An arginine stood out on the target's binding site, projecting from a helix toward a leucine, a glutamate and another arginine of the binder. The target was the probable chemoreceptor glutamine deamidase CheD from Leptospira, and the design was a 92-residue minibinder. All structures and binding outcomes here were computed, and none came from an experiment.

Target sequence: MCLISFHWTGHFVMKQKVYLNIGEAYFTSGIYEIRTILGSCVSVCLFHERTKHSAINHILLPGSLGKLEEKQSLRYGITSMELLINEFVKLNIPRNELKAKIFGGSQTLKLTTNNAGPKNIMFVKDFLQTEKIPIISEDTGGELYRKLVFHTDNYDVFITKLQPNVSTEILTQERHFETKVRERMVKKTSVFTF

Starting binder sequence: DRLDEPPGLLRREPDGLRIVAFSLPDLRFATIYLKAEGAIRNARRRGGPRAAERVRERARRLRERLEEAAAEGPEPLESAFERARRELRELE

Backbone model:
């Protein structure tokens, strides 16, 4: 215990890691590295410096991957963002003291089936502008997928652009997510079976 | 007392909350649950156990309406959600 004084105790503290999957959101007052991988999805990193609360989501608008009614897609996106903001409001954190950083929204050229990336970016920007929440940092668009690390102690975000061979697996995960969302939307509208 | 959590939608950690919602109905249930939890806590703080109990019972009925509406379809669910949001806001 008393081997090497200041170097031992000060340099071996590692942040806990939280891995965020597509469709998930995370709220915390703790100190974490929140990690996720972004294809066409957009992550909003929302934080309040004074109270040290932060949140992150992983948005993919359902209609942005296919034919669906844009009204339902917008409802999904709006509800996801309201849920994120509501946790701050419940703590009496003023909405006008929140700051946002946004990332993702890639458009891969290999699969030209939709414009999910640009649509996700446009939605998030429109929402944050309407809510008067400033976007103070941004890395969106392009053709490469991203690895994101959000640090909840200083709100820094680190982005690594991913090589094309990794993008195929991520695209498969996004398509799987879209399929699950479509199946739930269809089932819930068709019969009493809930 | 407590509200039943929506199954599989929330995962609580010591200083964090993970929300797992793959659909608009899931998001709406999670939203109403979290708002109700806050309203009950505020009512207990301001008016004690009886006030909290009244809010909890009202929130339980709103959740039941949400479940019934979900079984009817997406438009009834949207209407029930908006009503529940308004009523919970009035309890703040």
């Amino acid at each position: 215990m008393c081997l090497i004084s200041f170097h031992w105790t000060g340099h071996f503290v590692m942040k806990q890691k939280v891995y965020l999957n597509i469709g998930e959101a995370y709220f915390t007052s703790g100190i974490y590295e929140i990690r996720t991988i972004l294809g066409s999805c957009v992550s909003v990193c929302l934080f309040h410096e004074r109270t040290k609360h932060s949140a992150i989501n992983h948005i993919l608008l359902p209609g942005s991957l296919g034919k669906l009614e844009e009204k339902q897609s917008l409802r999904y996106g709006i509800t996801s963002m309201e849920l994120l903001i509501n946790e701050f409001v419940k703590l009496n954190i003023p909405r006008n003291e929140l700051k946002a950083k946004i990332f993702g929204g890639s458009q891969t050229l290999k699969l030209t089936t939709n414009n999910a990336g640009p649509k996700n970016i446009m939605f998030v920007k429109d929402f944050l502008q309407t809510e008067k929440i400033p976007i103070i940092s941004e890395d969106t668009g392009g053709e490469l997928y991203r690895k994101l690390v959000f640090h909840t102690d200083n709100y820094d975000v680190f982005i690594t652009k991913l090589q094309p061979n990794v993008s195929t697996e991520i695209l498969t995960q996004e398509r799987h997510f879209e399929t699950k969302v479509r199946e739930r939307m269809v089932k819930k509208t068709s019969v009493f079976t809930f | 007392d407590r509200l039943d959590e929506p199954p599989g939608l929330l995962r609580r950690e010591p200083d964090g909350l993970r929300i797992v919602a793959f659909s608009l109905p899931d998001l709406r249930f999670a939203t109403i649950y979290l708002k109700a939890e806050g309203a009950i806590r505020n009512a207990r703080r301001r008016g004690g156990p009886r006030a909290a109990e009244r809010v909890r019972e009202r929130a339980r009925r709103l959740r039941e309406r949400l479940e019934e509406a979900a079984a009817e379809g997406p438009e009834p669910l949207e209407s029930a959600f908006e009503r529940a949001r308004r009523e919970l806001r009035e309890l703040e």

The binder's second strand paired with a target strand, while its first helix lay against a target helix. Each trial began from the working design, the best one found up to that point.

## Trial 1: Ile19 and Leu27

Changing binder Ile19 to Lys and Leu27 to Asp seemed to leave predicted affinity far lower. Ile19 had rested against target Leu83, and Leu27 against target Tyr76, Thr79 and Ser80. No reliable bound arrangement emerged, plausibly because burying charges in place of hydrocarbon is costly.

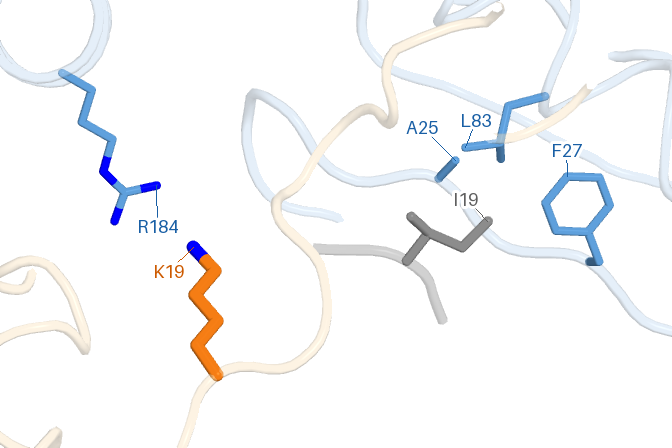
Binder Ile19 to Lys is overlaid on the earlier pose near target Phe27 and Leu83, with the old side chain gray, the new one orange and target residues blue. In every panel, a dashed line is a polar contact in that particular model; the text counts only contacts that most of the models share.

## Trial 2: Leu17 and Leu24

With Leu17 to Ile and Leu24 to Glu, the binder was predicted to grip far less tightly. Leu17 had shared a backbone hydrogen bond with target Phe27, while Leu24 had touched target Arg75, Tyr76 and Thr79. The variant's placement was uncertain, but charging that packed position seemed the likelier cause.

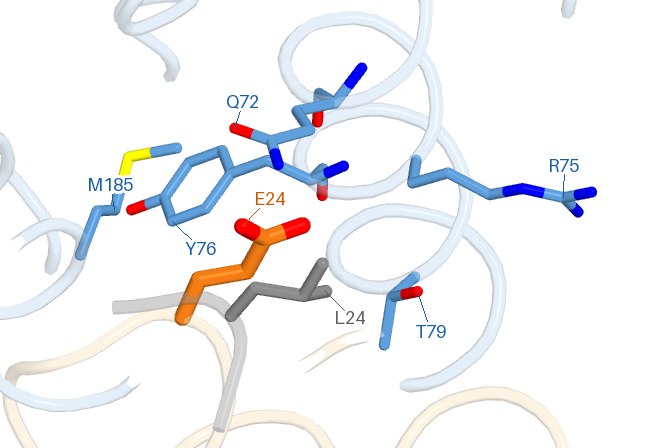
Binder Leu24 to Glu is overlaid on the earlier pose near target Arg75, Tyr76 and Thr79.

## Trial 3: Arg28 and Phe81

If tested, binder Arg28 to Phe with Phe81 to Tyr would be expected to beat the working design. Arg28 had held a positive charge close to target Arg75. Phe28 instead settled against that arginine and target Thr79, probably trading repulsion for packing, while Tyr81 only grazed the target. Elsewhere, binder Ala21 gained a backbone hydrogen bond with target Gly23. Both changes were kept.

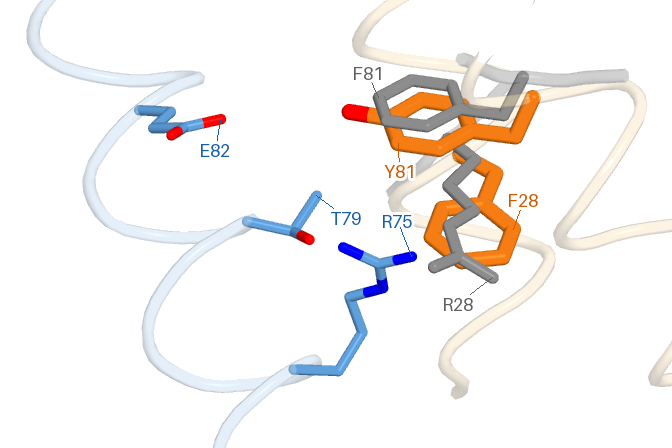
Binder Arg28 to Phe and Phe81 to Tyr appear with target Arg75, Thr79 and Glu82.

## Trial 4: Ala30 and Leu34

Binder Ala30 to Val and Leu34 to Ile appeared to lower computed affinity. Val30 made fuller contact with target Leu83, and Ile34 added target Asn86 but lost the backbone hydrogen bond to target Lys90. Both new side chains branch next to the backbone, which may have suited the binder's first helix poorly.

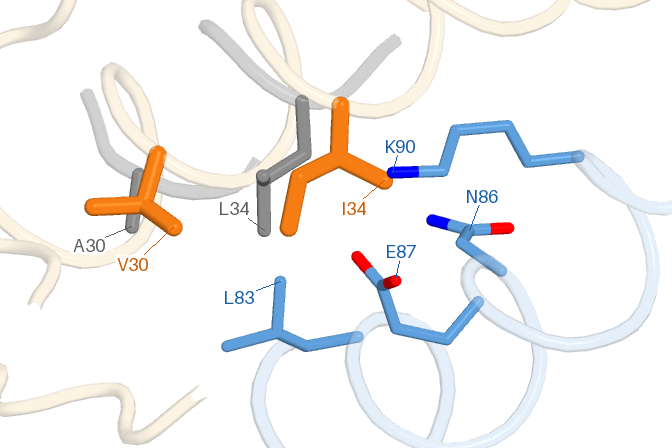
Binder Ala30 to Val and Leu34 to Ile appear with target Leu83, Asn86, Glu87 and Lys90.

## Trial 5: Glu37 and Glu78

The binder carrying Glu37 to Leu and Glu78 to Gln had a much weaker modelled grip. The glutamates had formed salt bridges with target Lys90 and Arg75, respectively. No dependable complex resulted, suggesting that at least one of these charge pairs mattered.

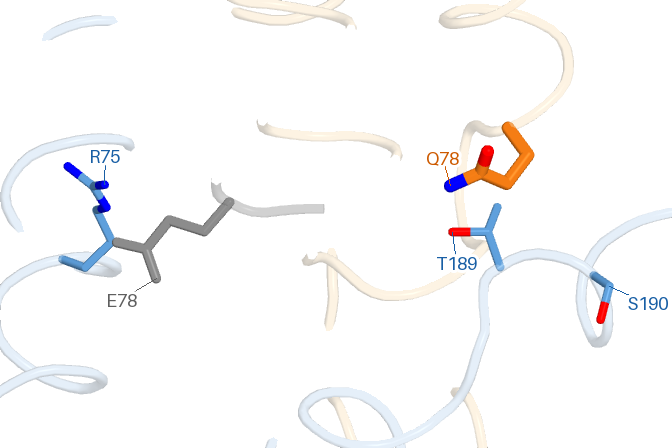
Binder Glu78 to Gln is overlaid on the earlier pose near target Arg75.

## Trial 6: Val20 and Phe22

Binder Val20 to Lys with Phe22 to Leu was predicted to come out ahead of the working design. Lys20 lay against target Glu24, as valine had, perhaps adding some electrostatic attraction. In the following loop, Leu22 retained target Phe177 but let go of target Lys180. The contacts did not clearly explain the gain. Both changes were carried forward.

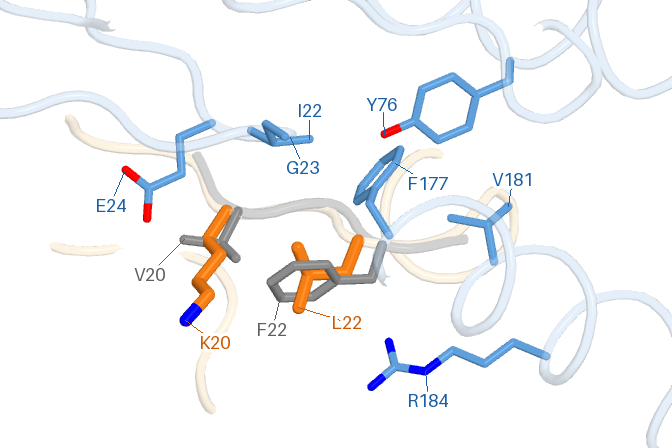
Binder Val20 to Lys and Phe22 to Leu appear with target Glu24, Phe177 and Arg184.

## Trial 7: Leu27 and Leu34

Binder Leu27 to Glu and Leu34 to Val seemed to cut predicted affinity sharply. Glu27 kept leucine's neighbours and added hydrogen bonds to target Ser80, which may not have repaid the cost of stripping water from a charge. Val34 shifted from target Leu83 to Asn86 and lost the backbone bond to target Lys90.

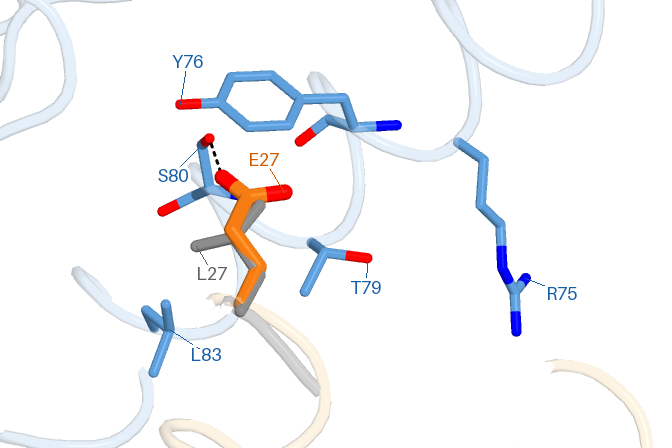
Binder Leu27 to Glu appears with target Tyr76, Thr79, Ser80 and Leu83.

## Trial 8: Ala21 and Leu27

With Ala21 to Gln and Leu27 to Phe, the binder was computed to hold on far more loosely. Ala21 had used its backbone to hydrogen-bond with target Gly23 and Tyr76, and Leu27 had leaned on that same tyrosine. The larger side chains may have crowded this junction, although there was no trustworthy pose to inspect.

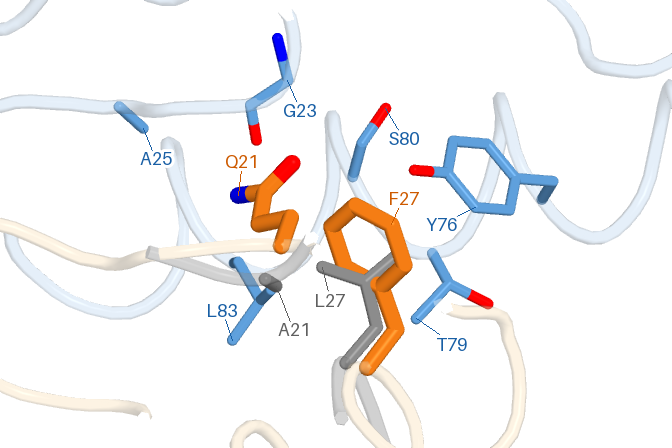
Binder Ala21 to Gln and Leu27 to Phe appear with target Gly23, Tyr76, Thr79 and Ser80.

## Trial 9: Leu22 and Phe28

In a test, binder Leu22 to Phe with Phe28 to Tyr would be expected to finish about level with the working design. Phe22 recovered contact with target Lys180, while Tyr28 kept target Thr79 but lost target Arg75. The effects may have been small or may have cancelled. Neither change was kept.

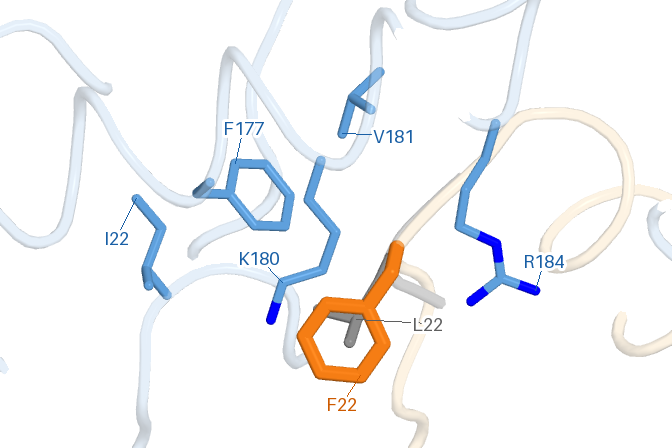
Binder Leu22 to Phe appears with target Phe177, Lys180 and Arg184.

## Trial 10: Gly16 and Ile19

Binder Gly16 to Ala and Ile19 to Val appeared to raise modelled affinity. Glycine had scarcely reached the target, whereas alanine's methyl group nestled among target Tyr26, Thr28 and Tyr32. Val19 preserved the backbone bond to target Ala25 and touched target Phe27 as well as Leu83. Closer packing along the strand probably outweighed binder Glu13 losing its hold on target Tyr26. Both changes joined the working design.

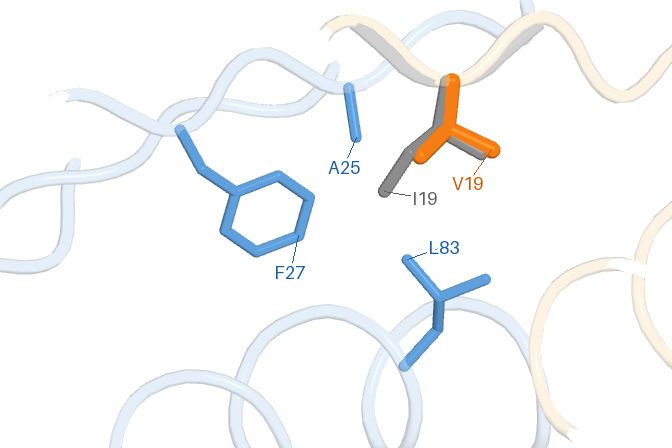
Binder Ile19 to Val appears with target Ala25, Phe27 and Leu83.

## Trial 11: Gly73 and Tyr81

The binder bearing Gly73 to Gln and Tyr81 to Asp was predicted to grip far less tightly. Neither new residue touched the target consistently, and Tyr81 had only brushed it, so direct contacts explained little. Replacing a loop glycine or a large helix residue may have disturbed the binder's fold, since its Leu22, Leu34 and Lys35 all lost target contacts.

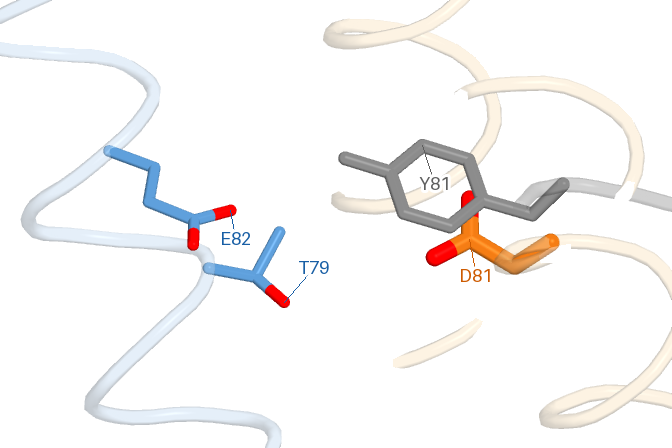
Binder Tyr81 to Asp appears with target Thr79 and Glu82.

## Trial 12: Leu27 and Glu72

Binder Leu27 to His with Glu72 to Ile was expected to fall far behind the working design. His27 kept leucine's contacts and hydrogen-bonded to target Ser80, while Ile72, on the second helix, merely skimmed target Lys188. A polar ring was probably a poor substitute for leucine, though the two effects were not separated.

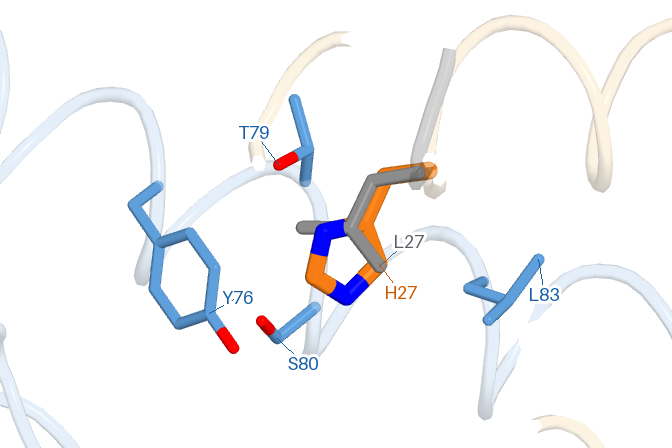
Binder Leu27 to His appears with target Tyr76, Thr79, Ser80 and Leu83.

## Trial 13: Lys20 and Ala70

Binder Lys20 to Arg and Ala70 to Leu seemed to leave predicted affinity about where it was. Arg20 formed a salt bridge with target Glu24, and Leu70 lightly touched target Lys188 and Phe192. Competition from water may have limited the bridge's value. Neither change was adopted.

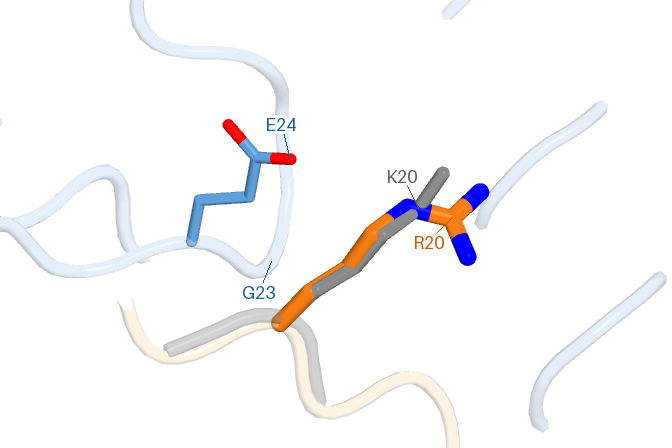
Binder Lys20 to Arg appears with target Gly23 and Glu24.

## Trial 14: Leu34 and Glu78

With Leu34 to Phe and Glu78 to Gln, the binder's computed grip was far weaker. Leu34 had met target Glu87 and Lys90, and Glu78 had paired with target Arg75. As in the earlier trial containing Gln78, the binder could not be placed reliably. That pointed toward the lost charge without excluding phenylalanine's bulk.

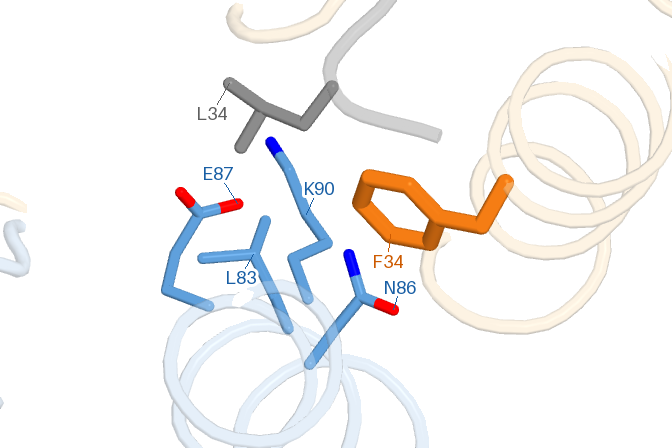
Binder Leu34 to Phe is overlaid on the earlier pose near target Leu83, Glu87 and Lys90.

## Trial 15: Ala70 and Tyr81

Binder Ala70 to Glu with Tyr81 to Phe was predicted to come out roughly even with the working design. Glu70, like alanine, hardly reached target Lys188, and Phe81 rested on target Thr79. The tyrosine hydroxyl therefore seemed dispensable. The working design stayed unchanged.

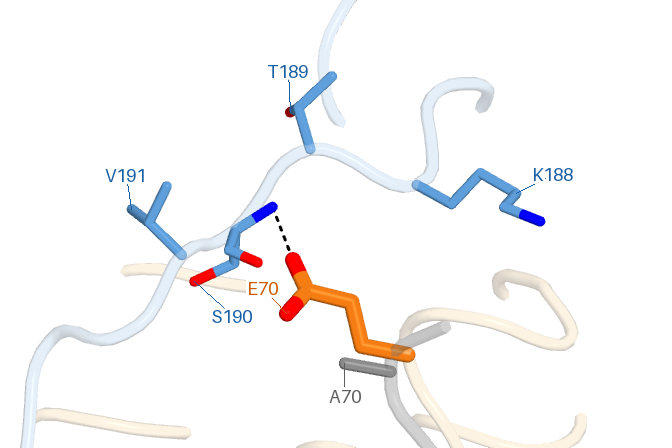
Binder Ala70 to Glu appears with target Lys188 through Val191.

## Trial 16: Leu24 and Glu78

Binder Leu24 to Arg and Glu78 to Gly appeared to leave modelled affinity much lower. Both original residues had lain against target Arg75. No credible pose remained, plausibly because the changes brought a positive charge toward that arginine while removing its negative partner.

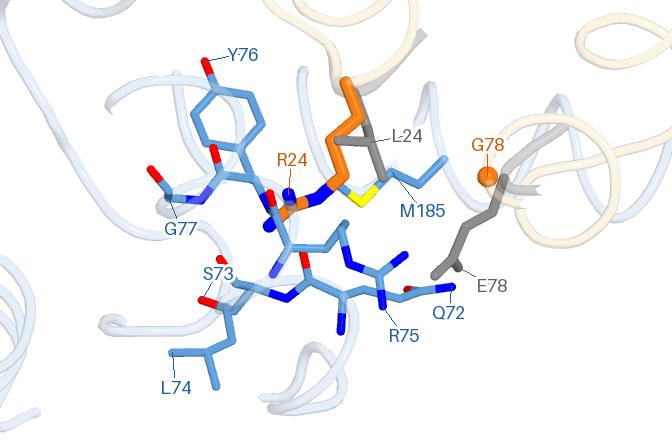
Binder Leu24 to Arg and Glu78 to Gly are overlaid on the earlier pose near target Arg75 and Tyr76.

## Trial 17: Ala16 and Leu17

The binder with Ala16 to Met and Leu17 to Val was predicted to grip less tightly. Both strand positions kept their target partners, so their own contacts offered no explanation. Binder Arg18, however, lost its hydrogen bond to the backbone of target Tyr19, hinting that the strand had shifted.

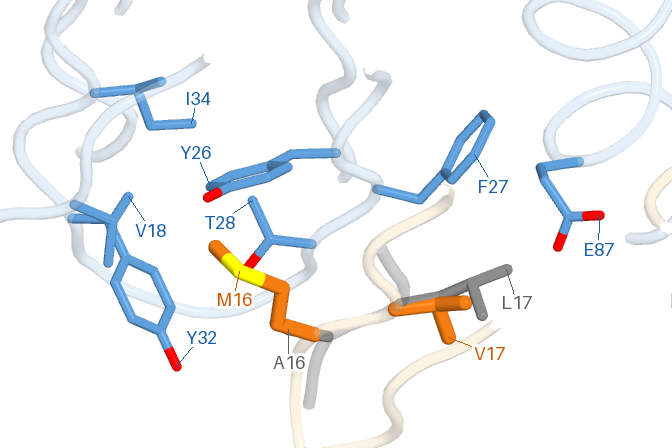
Binder Ala16 to Met and Leu17 to Val appear with target Tyr26, Phe27, Thr28 and Tyr32.

## The resulting design

The best design came from trial 10 and combined Gly16 to Ala, Ile19 to Val, Val20 to Lys, Phe22 to Leu, Arg28 to Phe and Phe81 to Tyr. Its predicted binding was far better than the starting design's, and its interface was modelled with confidence.

Final binder sequence: DRLDEPPGLLRREPDALRVKALSLPDLFFATIYLKAEGAIRNARRRGGPRAAERVRERARRLRERLEEAAAEGPEPLESAYERARRELRELE

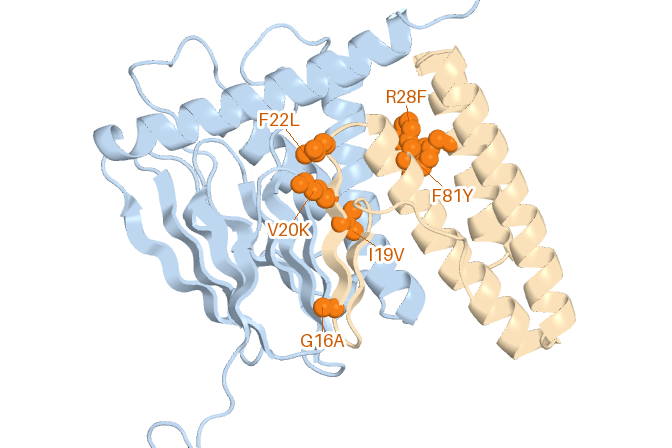
The whole final complex shows the target in pale blue and the binder in pale orange, with side chains that differ from the start as orange spheres.

## What the target wanted

Because changes came in pairs, preferences at single positions remained inferences. The predictions favored a binder strand hydrogen-bonded to the backbones of target Gly23, Ala25 and Phe27, with compact nonpolar side chains at binder positions 16 and 19. Binder position 20 appeared to accept Lys or Arg, and position 22 Leu or Phe.

Against the target helix, they favored leucines at binder positions 24, 27 and 34, a small Ala30 and an uncharged aromatic ring at 28. They also favored keeping binder Glu37 and Glu78 opposite target Lys90 and Arg75, and an aromatic residue at binder position 81.

The things to avoid were positive charge near target Arg75, loss of that arginine's acidic partner, and charged or aromatic replacements for binder Leu27, even those that gained a hydrogen bond.